# Designing a minibinder against a Novipirellula thiol:disulfide interchange protein

The target was a thiol:disulfide interchange protein from *Novipirellula*, or possibly one domain of it.

Target sequence: MSHVDKLKTSIVLLLVIFACQFQSASAQDVQWTHSPEQAVQWANQSKRMIIVSVGASWCHYCKKMDRDVWRNPTVARAIASEYVPLKLTDDQHRNLIKSMQISGYPATLIFTPDRRLVARMDGYVAPEKVLQTMQTLRVSIPPAPQVSRRVNPRL

The binder was a helical miniprotein of 88 residues.

Starting sequence: VNNIDDKEIESLYLKVHKLQMEQMDLKDKIEKADGGEKEKLEKIFKEKNKQAEFYFKKADKLETLKYGPGHDHPFDGLFGELYKKYKQ

Predicted starting complex, target first:
């Protein structure tokens, strides 16, 4: 069996495995990160805003928002194309959530890549409201120009 | 069914909100507790969670019966308003 045949066989096997996983997950969901540090790093590198979902595993309104908003394919596609999605939970990020003065769930926040808060939605909000907010921010907040100034350390 | 009262649905959601605020306060106490005190507080938390689930499912069902599935019901912004009103 040649090297080319082994490579073709491996590529086909990878594609089949990948396709089988898509068959079992027909609904598109938001692909959350759970690390605030990773989210900030990715937002800085990609120049994308950060959308933050704040909740708890025991929060029933959060479950309604997961069902109606975060599992909505239109919302998921919009977030995947333009945002870094960060999920904070009371179970894992309690001190950070308190420091942000969030005292109830759910909450949805949007930050610029340089961590400026530009939207806050307290409580349950419908998927249409989340999409409208995202669209308004895209139009109202232009991408920051990348400023590169070389300063000669010696004159 | 046209005879479902919006005030009944709102009252159920208010009970869910109040229980959720109590559960947030309990989480602070559970974090600091140990041994038997922690177990006692966790049992209370679990019972409040069951009560909240019951009221939430009832409110969600009544809302769906009255207004149908979907969004833009009169309660979609309620959580934020209740949250601000009872934050203290």
């Amino acid at each position: 069996m040649s090297h080319v045949d082994k490579l073709k066989t491996s590529i086909v096997l990878l594609l089949v495995i990948f396709a089988c996983q898509f068959q079992s997950a027909s609904a598109q969901d938001v692909q959350w990160t759970h690390s605030p540090e990773q989210a900030v790093q990715w937002a800085n590198q990609s120049k994308r805003m950060i959308i933050v979902s704040v909740g708890a595993s025991w929060c029933h309104y959060c479950k309604k928002m997961d069902r109606d908003v975060w599992r909505n394919p239109t919302v998921a596609r919009a977030i995947a194309s333009e945002y870094v999605p960060l999920k904070l939970t009371d179970d894992q990020h309690r001190n950070l959530i308190k420091s942000m003065q969030i005292s109830g769930y759910p909450a949805t926040l949007i930050f610029t890549p340089d961590r400026r808060l530009v939207a806050r939605m307290d409580g349950y909000v419908a998927p249409e409201k989340v999409l409208q907010t995202m669209q308004t921010l895209r139009v109202s907040i232009p991408p920051a120009p990348q400023v590169s100034r070389r300063v000669n350390p010696r004159l | 069914v046209n005879n479902i009262d919006d005030k009944e649905i709102e009252s159920l959601y208010l009970k869910v909100h109040k229980l959720q605020m109590e559960q947030m306060d309990l989480k602070d106490k559970i974090e600091k507790a140990d041994g038997g005190e922690k177990e006692k507080l966790e049992k209370i938390f679990k019972e409040k969670n069951k009560q909240a689930e019951f009221y939430f499912k009832k409110a969600d069902k009544l809302e769906t019966l009255k207004y149908g599935p979907g969004h833009d019901h009169p309660f979609d912004g309620l959580f934020g308003e209740l949250y601000k009103k009872y934050k203290q």

The site on the target included Trp58, Cys59, His60 and Tyr61, a helix bearing Arg94 and Lys98, the loop from Ser103 to Tyr105, and the stretch from Asp122 to Glu128. All structures and binding effects described here were computed, and however reasonable they seem, none was measured.

Each candidate was made by editing the parent sequence, meaning the best binder up to that point, and was compared with it.

## Helix 1 and the target's Ser103 loop

The first candidate changed glutamine 20 to glutamate, methionine 24 to phenylalanine and tyrosine 83 to glutamine. Predicted affinity rose. In helix 1, Glu20 gave up a hydrogen bond to the backbone of target Tyr105 and formed bonds to both the backbone and side chain of target His60. Phe24 still covered the target's Ser103 loop, but exchanged contact with Trp58 for Arg94. In helix 3, Gln83 lost the tyrosine's hydrogen bonds to target Ser103. The helix 1 edits therefore seemed the likelier source of the gain, and all three were carried forward.

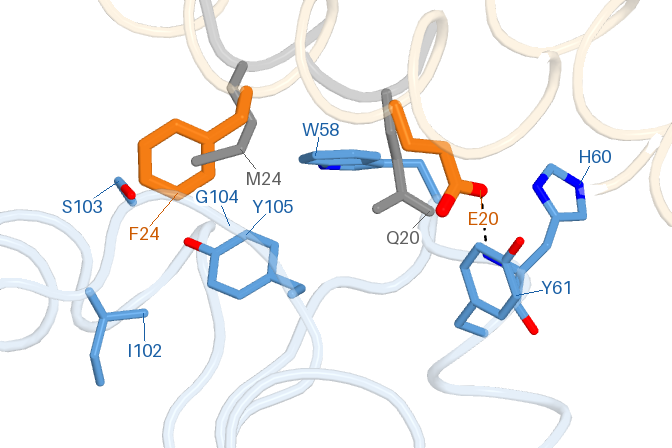
Methionine 24 to phenylalanine and glutamine 20 to glutamate near target Trp58, His60 and Tyr105, with old side chains gray, new ones orange and target residues blue. In every panel, a dashed line is a polar contact in that particular model; only those that persist from model to model count as bonds in the text.

Changing phenylalanine 24 to lysine, glutamate 63 to glutamine and glutamine 83 to tyrosine was predicted to weaken binding greatly. Tyr83 recovered its bonds to target Ser103, but Lys24 lost contact with target Arg94, and Gln63 in helix 2 lost a salt bridge to target Lys64. Either charge change could have been responsible, and the parent sequence was kept.

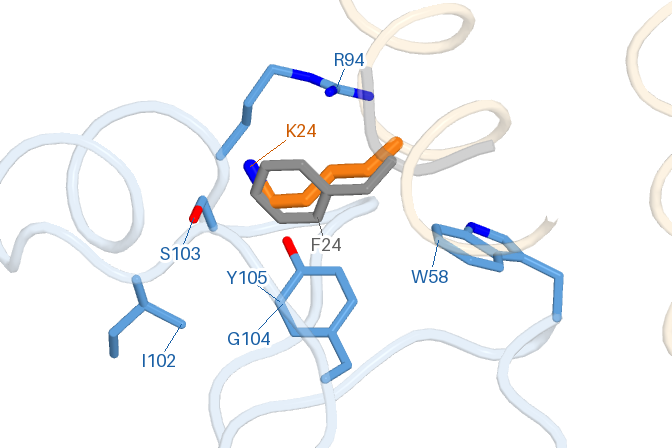
Phenylalanine 24 to lysine, with target Trp58, Arg94 and the Ser103 loop.

Another candidate combined glutamine 23 to methionine, glutamate 31 to glutamine and aspartate 72 to proline. Predicted affinity was essentially unchanged, and the edits were not adopted. Met23 lay against target Trp58 as the glutamine had, while loop position 72 had little contact to lose. Gln31 gave up a salt bridge to target Arg94, suggesting that this ion pair was dispensable.

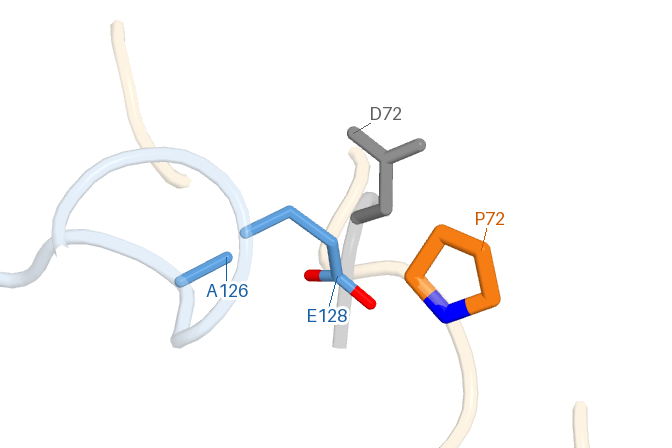
Aspartate 72 to proline, with target Ala126 and Glu128.

When glutamine 23 to methionine was paired with phenylalanine 24 to lysine, predicted affinity fell sharply. Met23 still met target Trp58 and had just appeared harmless, which pointed to the lysine. Lys24 again lost target Arg94, and binder Lys27 lost a salt bridge to target Asp90. A positive charge was probably a poor substitute for an aromatic ring so near an arginine.

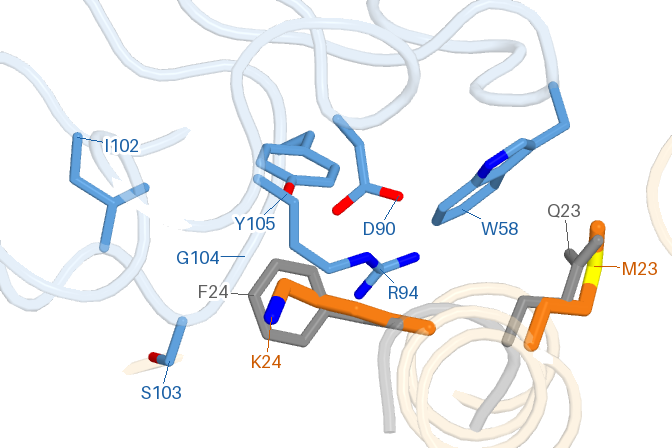
Phenylalanine 24 to lysine and glutamine 23 to methionine, with target Trp58, Asp90, Arg94 and Tyr105.

Glutamine 23 to methionine and phenylalanine 24 to lysine were then joined by glycine 77 to asparagine. This candidate was inferior by the score, though less severely. The same helix 1 contacts disappeared. Asn77 in helix 3 only grazed target Tyr124, too little to explain the smaller penalty.

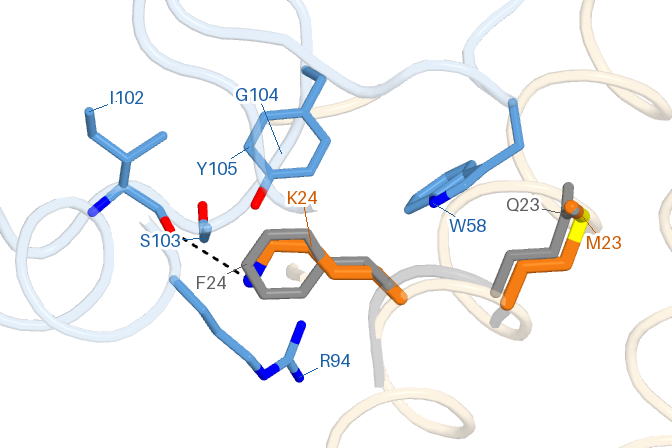
Phenylalanine 24 to lysine and glutamine 23 to methionine, with target Trp58, Arg94 and Ser103.

## The target's Tyr61 and Asp122 regions

The next edits were tyrosine 13 to leucine, glutamate 31 to glutamine and glutamate 63 to glutamine. They were predicted to strengthen binding and entered the parent sequence. Leu13 in helix 1 kept a nonpolar contact with target Tyr61, which gained a hydrogen bond from binder Asp76. The smaller leucine may have let that ring settle differently, although no edit was tested alone. The gain came despite lost salt bridges to target Arg94 and Lys64.

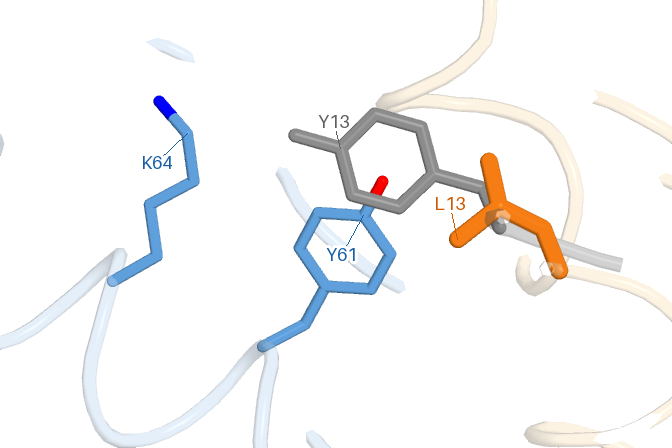
Tyrosine 13 to leucine, with target Tyr61 and Lys64.

With histidine 17 to phenylalanine and glutamine 83 to tyrosine, predicted affinity increased, and both edits were carried forward. Position 17 in helix 1 made no lasting target contact in either form. Where Gln83 had scarcely reached the target, Tyr83 lay across Gly104, Tyr105, Asp122 and Gly123 and hydrogen-bonded to the Tyr105 backbone. Glycines leave backbone exposed, which suits a flat ring. Tyr83 was thus the more evident contributor, though an indirect effect of Phe17 remained possible.

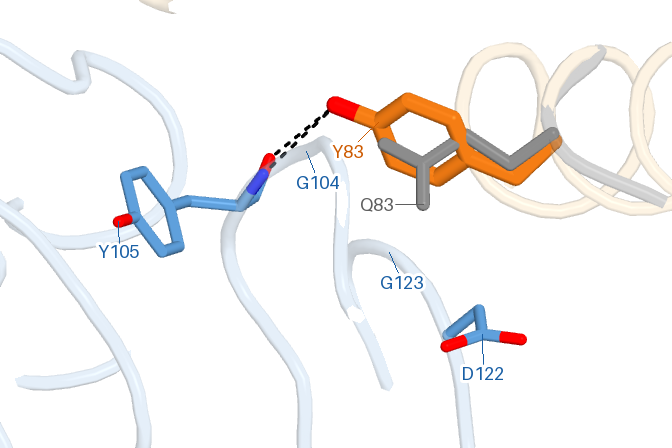
Glutamine 83 to tyrosine, with target Gly104, Tyr105, Asp122 and Gly123.

## Helix 2 and the target's Trp58 to Tyr61 segment

Changing valine 16 to isoleucine and phenylalanine 45 to tryptophan produced a candidate far inferior by the score. Position 16 stayed marginal, and Trp45 in helix 2 met target Trp58 as the phenylalanine had. Elsewhere, binder His71 lost target Asp68, and binder Asp76 lost its salt bridge to target Lys64. Added bulk may have shifted the binder, but the local contacts offered no clear explanation.

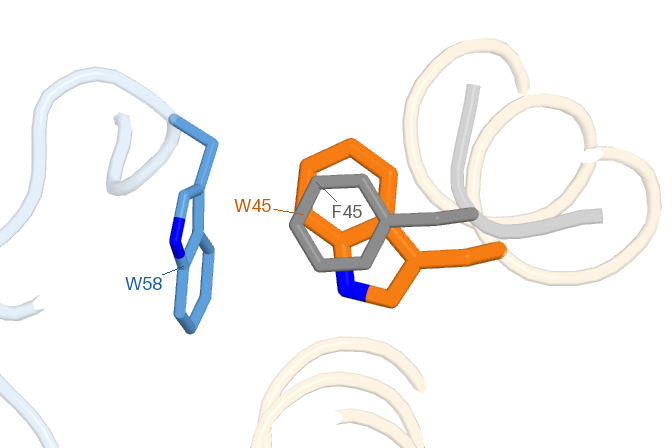
Phenylalanine 45 to tryptophan, with target Trp58.

Predicted affinity decreased on changing glutamate 53 to valine, phenylalanine 56 to methionine and phenylalanine 79 to tyrosine. Val53 still touched target His60 but lost a backbone hydrogen bond to it. Met56 remained against target His60 and Tyr61, and Tyr79 in helix 3 against Tyr61. The lost bond, or a flexible chain replacing a ring beside two aromatic residues, might have accounted for the decline.

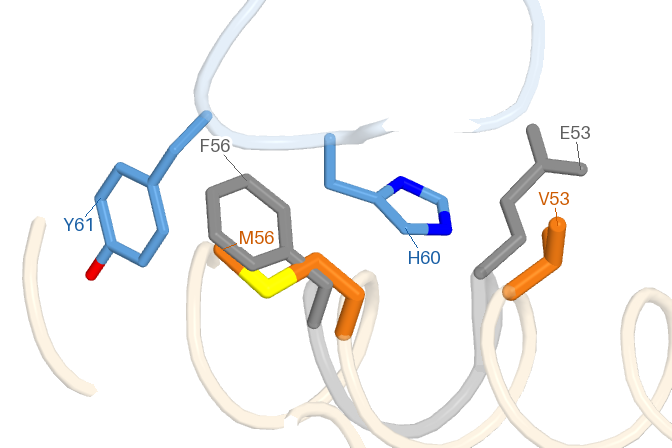
Phenylalanine 56 to methionine and glutamate 53 to valine, with target His60 and Tyr61.

A related candidate carried glutamine 31 to threonine, glutamate 53 to aspartate and phenylalanine 56 to valine. It was predicted to weaken binding. Position 31 lost only faint contacts, but the shorter Asp53 hardly reached target His60, and Val56 no longer reached target Tyr61. Helix 2 apparently needed side chains long enough to cover this pair.

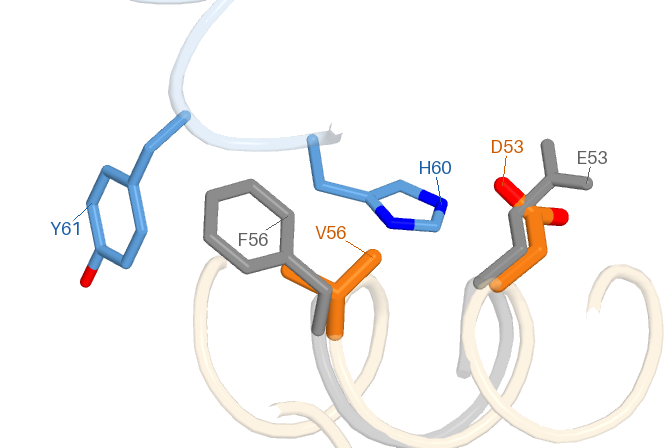
Phenylalanine 56 to valine and glutamate 53 to aspartate, with target His60 and Tyr61.

## Aromatic residues and hydrogen bonds across the site

Changing glutamate 20 to alanine, phenylalanine 79 to tyrosine and tyrosine 83 to phenylalanine caused a large fall in predicted affinity. Ala20 lost both hydrogen bonds to target His60. Phe83, lacking a hydroxyl, lost the bond to the target's Tyr105 backbone along with contact to Asp122 and Gly123. Tyr79 stayed against target Tyr61. The two polar anchors were the likely losses, but their shares could not be separated.

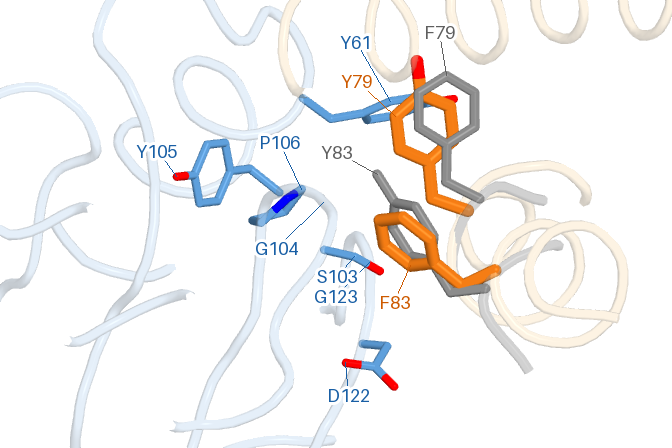
Tyrosine 83 to phenylalanine and phenylalanine 79 to tyrosine, with target Tyr61, Tyr105, Asp122 and Gly123.

The combination of leucine 13 to glutamine, phenylalanine 56 to tyrosine and tyrosine 83 to serine was inferior by the score. Tyr56 preserved the contacts with target His60 and Tyr61, but Gln13 only brushed Tyr61, and Ser83 made no lasting target contact. A hydroxyl at position 83 presumably helped only when a ring carried it far enough.

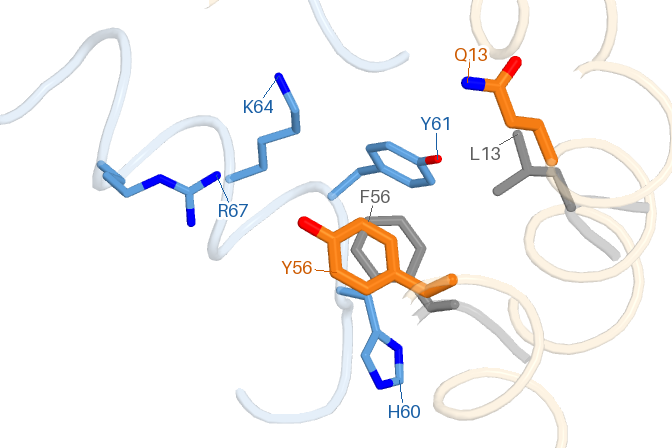
Phenylalanine 56 to tyrosine and leucine 13 to glutamine, with target His60, Tyr61 and Lys64.

Phenylalanine 24 to tyrosine, together with phenylalanine 79 to histidine, left predicted affinity about level. Tyr24 kept the phenylalanine's contacts and added a hydrogen bond to the backbone of target Ile102, while His79 still lay against target Tyr61. Both positions seemed to accept another ring, although a gain and a loss could have cancelled. The parent sequence was retained.

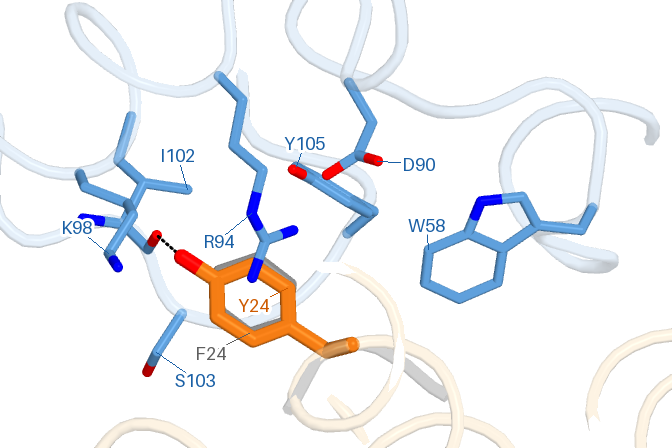
Phenylalanine 24 to tyrosine, with target Arg94, Ile102, Ser103 and Tyr105.

## Helix 1 and the binder's loop

Next came leucine 13 to alanine, valine 16 to isoleucine and aspartate 72 to proline, and predicted affinity fell. Ala13 largely withdrew from target Tyr61, although Ile16 now reached it. Beside Pro72, binder His71 lost target Asp68 and Pro127. Since the proline had appeared in a neutral candidate earlier, the helix 1 edits were somewhat stronger suspects.

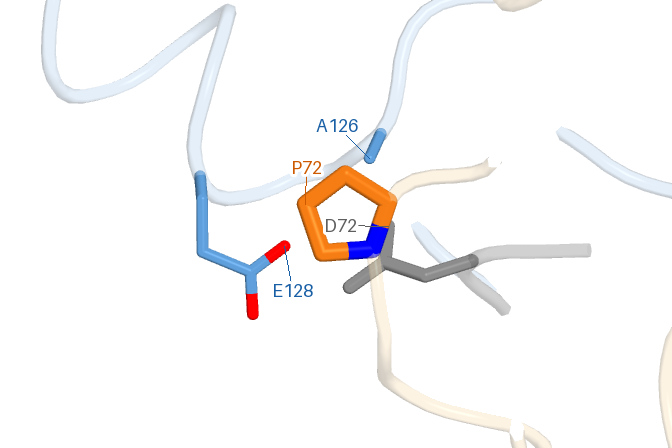
Aspartate 72 to proline, with target Ala126 and Glu128.

Leucine 13 to lysine, aspartate 28 to asparagine and phenylalanine 45 to leucine were together predicted to weaken binding substantially. Lys13 made only glancing contact with target Tyr61, and Leu45 fell short of target Trp58. In helix 1, Asn28 replaced salt bridges to target Arg94 and Lys98 with neutral hydrogen bonds. Each edit diminished an interaction, so none could take the blame alone.

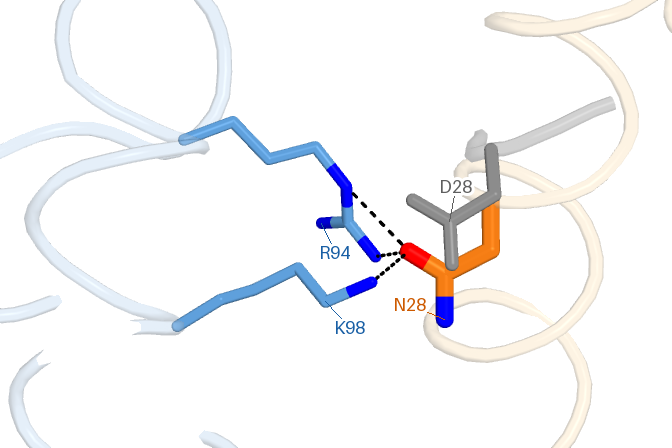
Aspartate 28 to asparagine, with target Arg94 and Lys98.

A candidate with glutamate 20 to lysine, alanine 52 to valine and tyrosine 83 to arginine was far inferior by the score. It yielded no reliable bound structure, so its contacts could not be read. In the parent sequence, Glu20 and Tyr83 had anchored separate parts of the site, and Ala52 in helix 2 had just touched target His60. Replacing both anchors with positive residues plausibly disrupted docking.

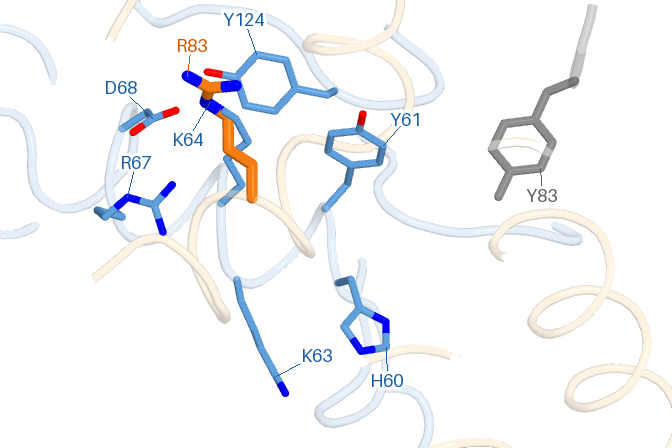
Tyrosine 83 to arginine, with the variant laid onto the parent's pose and target Tyr61, Lys64, Asp68 and Tyr124 drawn.

Predicted affinity also decreased steeply with leucine 13 to tyrosine, glutamate 20 to lysine and glutamine 63 to methionine. Again the binder could not be placed with confidence. Tyr13 had been compatible with docking in earlier designs, and Gln63 had scarcely met the target. Suspicion therefore fell on Lys20, which was shared with the preceding candidate and could not accept hydrogen bonds from target His60 as glutamate could.

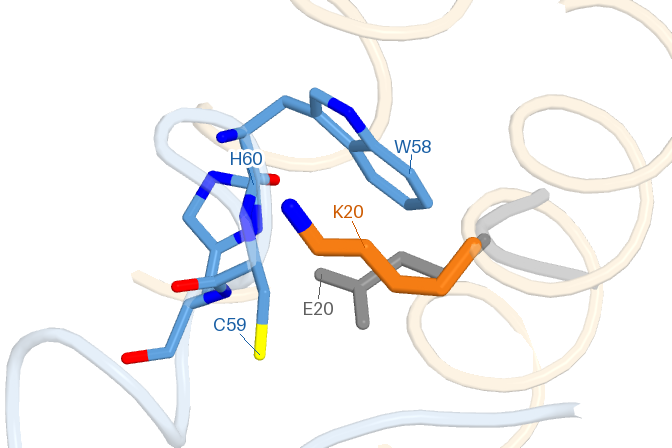
Glutamate 20 to lysine, with the variant laid onto the parent's pose and target Trp58, Cys59 and His60 drawn.

## The complete interface

The best design was the seventh candidate. It was far superior to the start by the score, and its interface was predicted with confidence. It differed by Leu13, Phe17, Glu20, Phe24, Gln31 and Gln63, with Tyr83 having been removed and then restored.

Final sequence: VNNIDDKEIESLLLKVFKLEMEQFDLKDKIQKADGGEKEKLEKIFKEKNKQAEFYFKKADKLQTLKYGPGHDHPFDGLFGELYKKYKQ

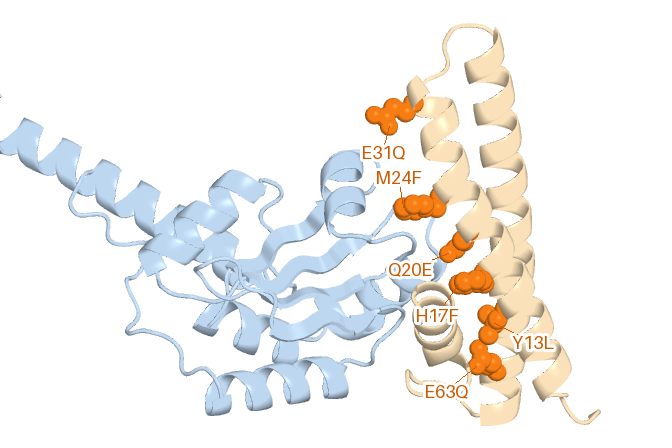
The final complex, with the target pale blue, the binder pale orange and side chains that differ from the start as orange spheres.

Because the edits came in groups, the preferences at individual positions remained inferences. The predictions favored three main anchors on the binder: glutamate at 20 to hydrogen-bond with target His60, phenylalanine or tyrosine at 24 against target Arg94 and the Ser103 loop, and tyrosine at 83 to cover target Gly104 and Gly123 while bonding to the Tyr105 backbone.

Around these, they favored binder Leu13, Phe56 and a ring at 79 against target Tyr61, Phe45 against target Trp58, Glu53 beside target His60, and Asp28 paired with target Arg94 and Lys98. Binder His71 and Asp76, never edited, extended the interface toward target Glu128 and Lys64. Salt bridges from binder positions 31 and 63 appeared unnecessary.

The predictions argued most consistently against lysine at binder positions 20 and 24. They also disfavored candidates with small or polar residues at 13, shorter side chains at 53 and 56, or either leucine or tryptophan at 45.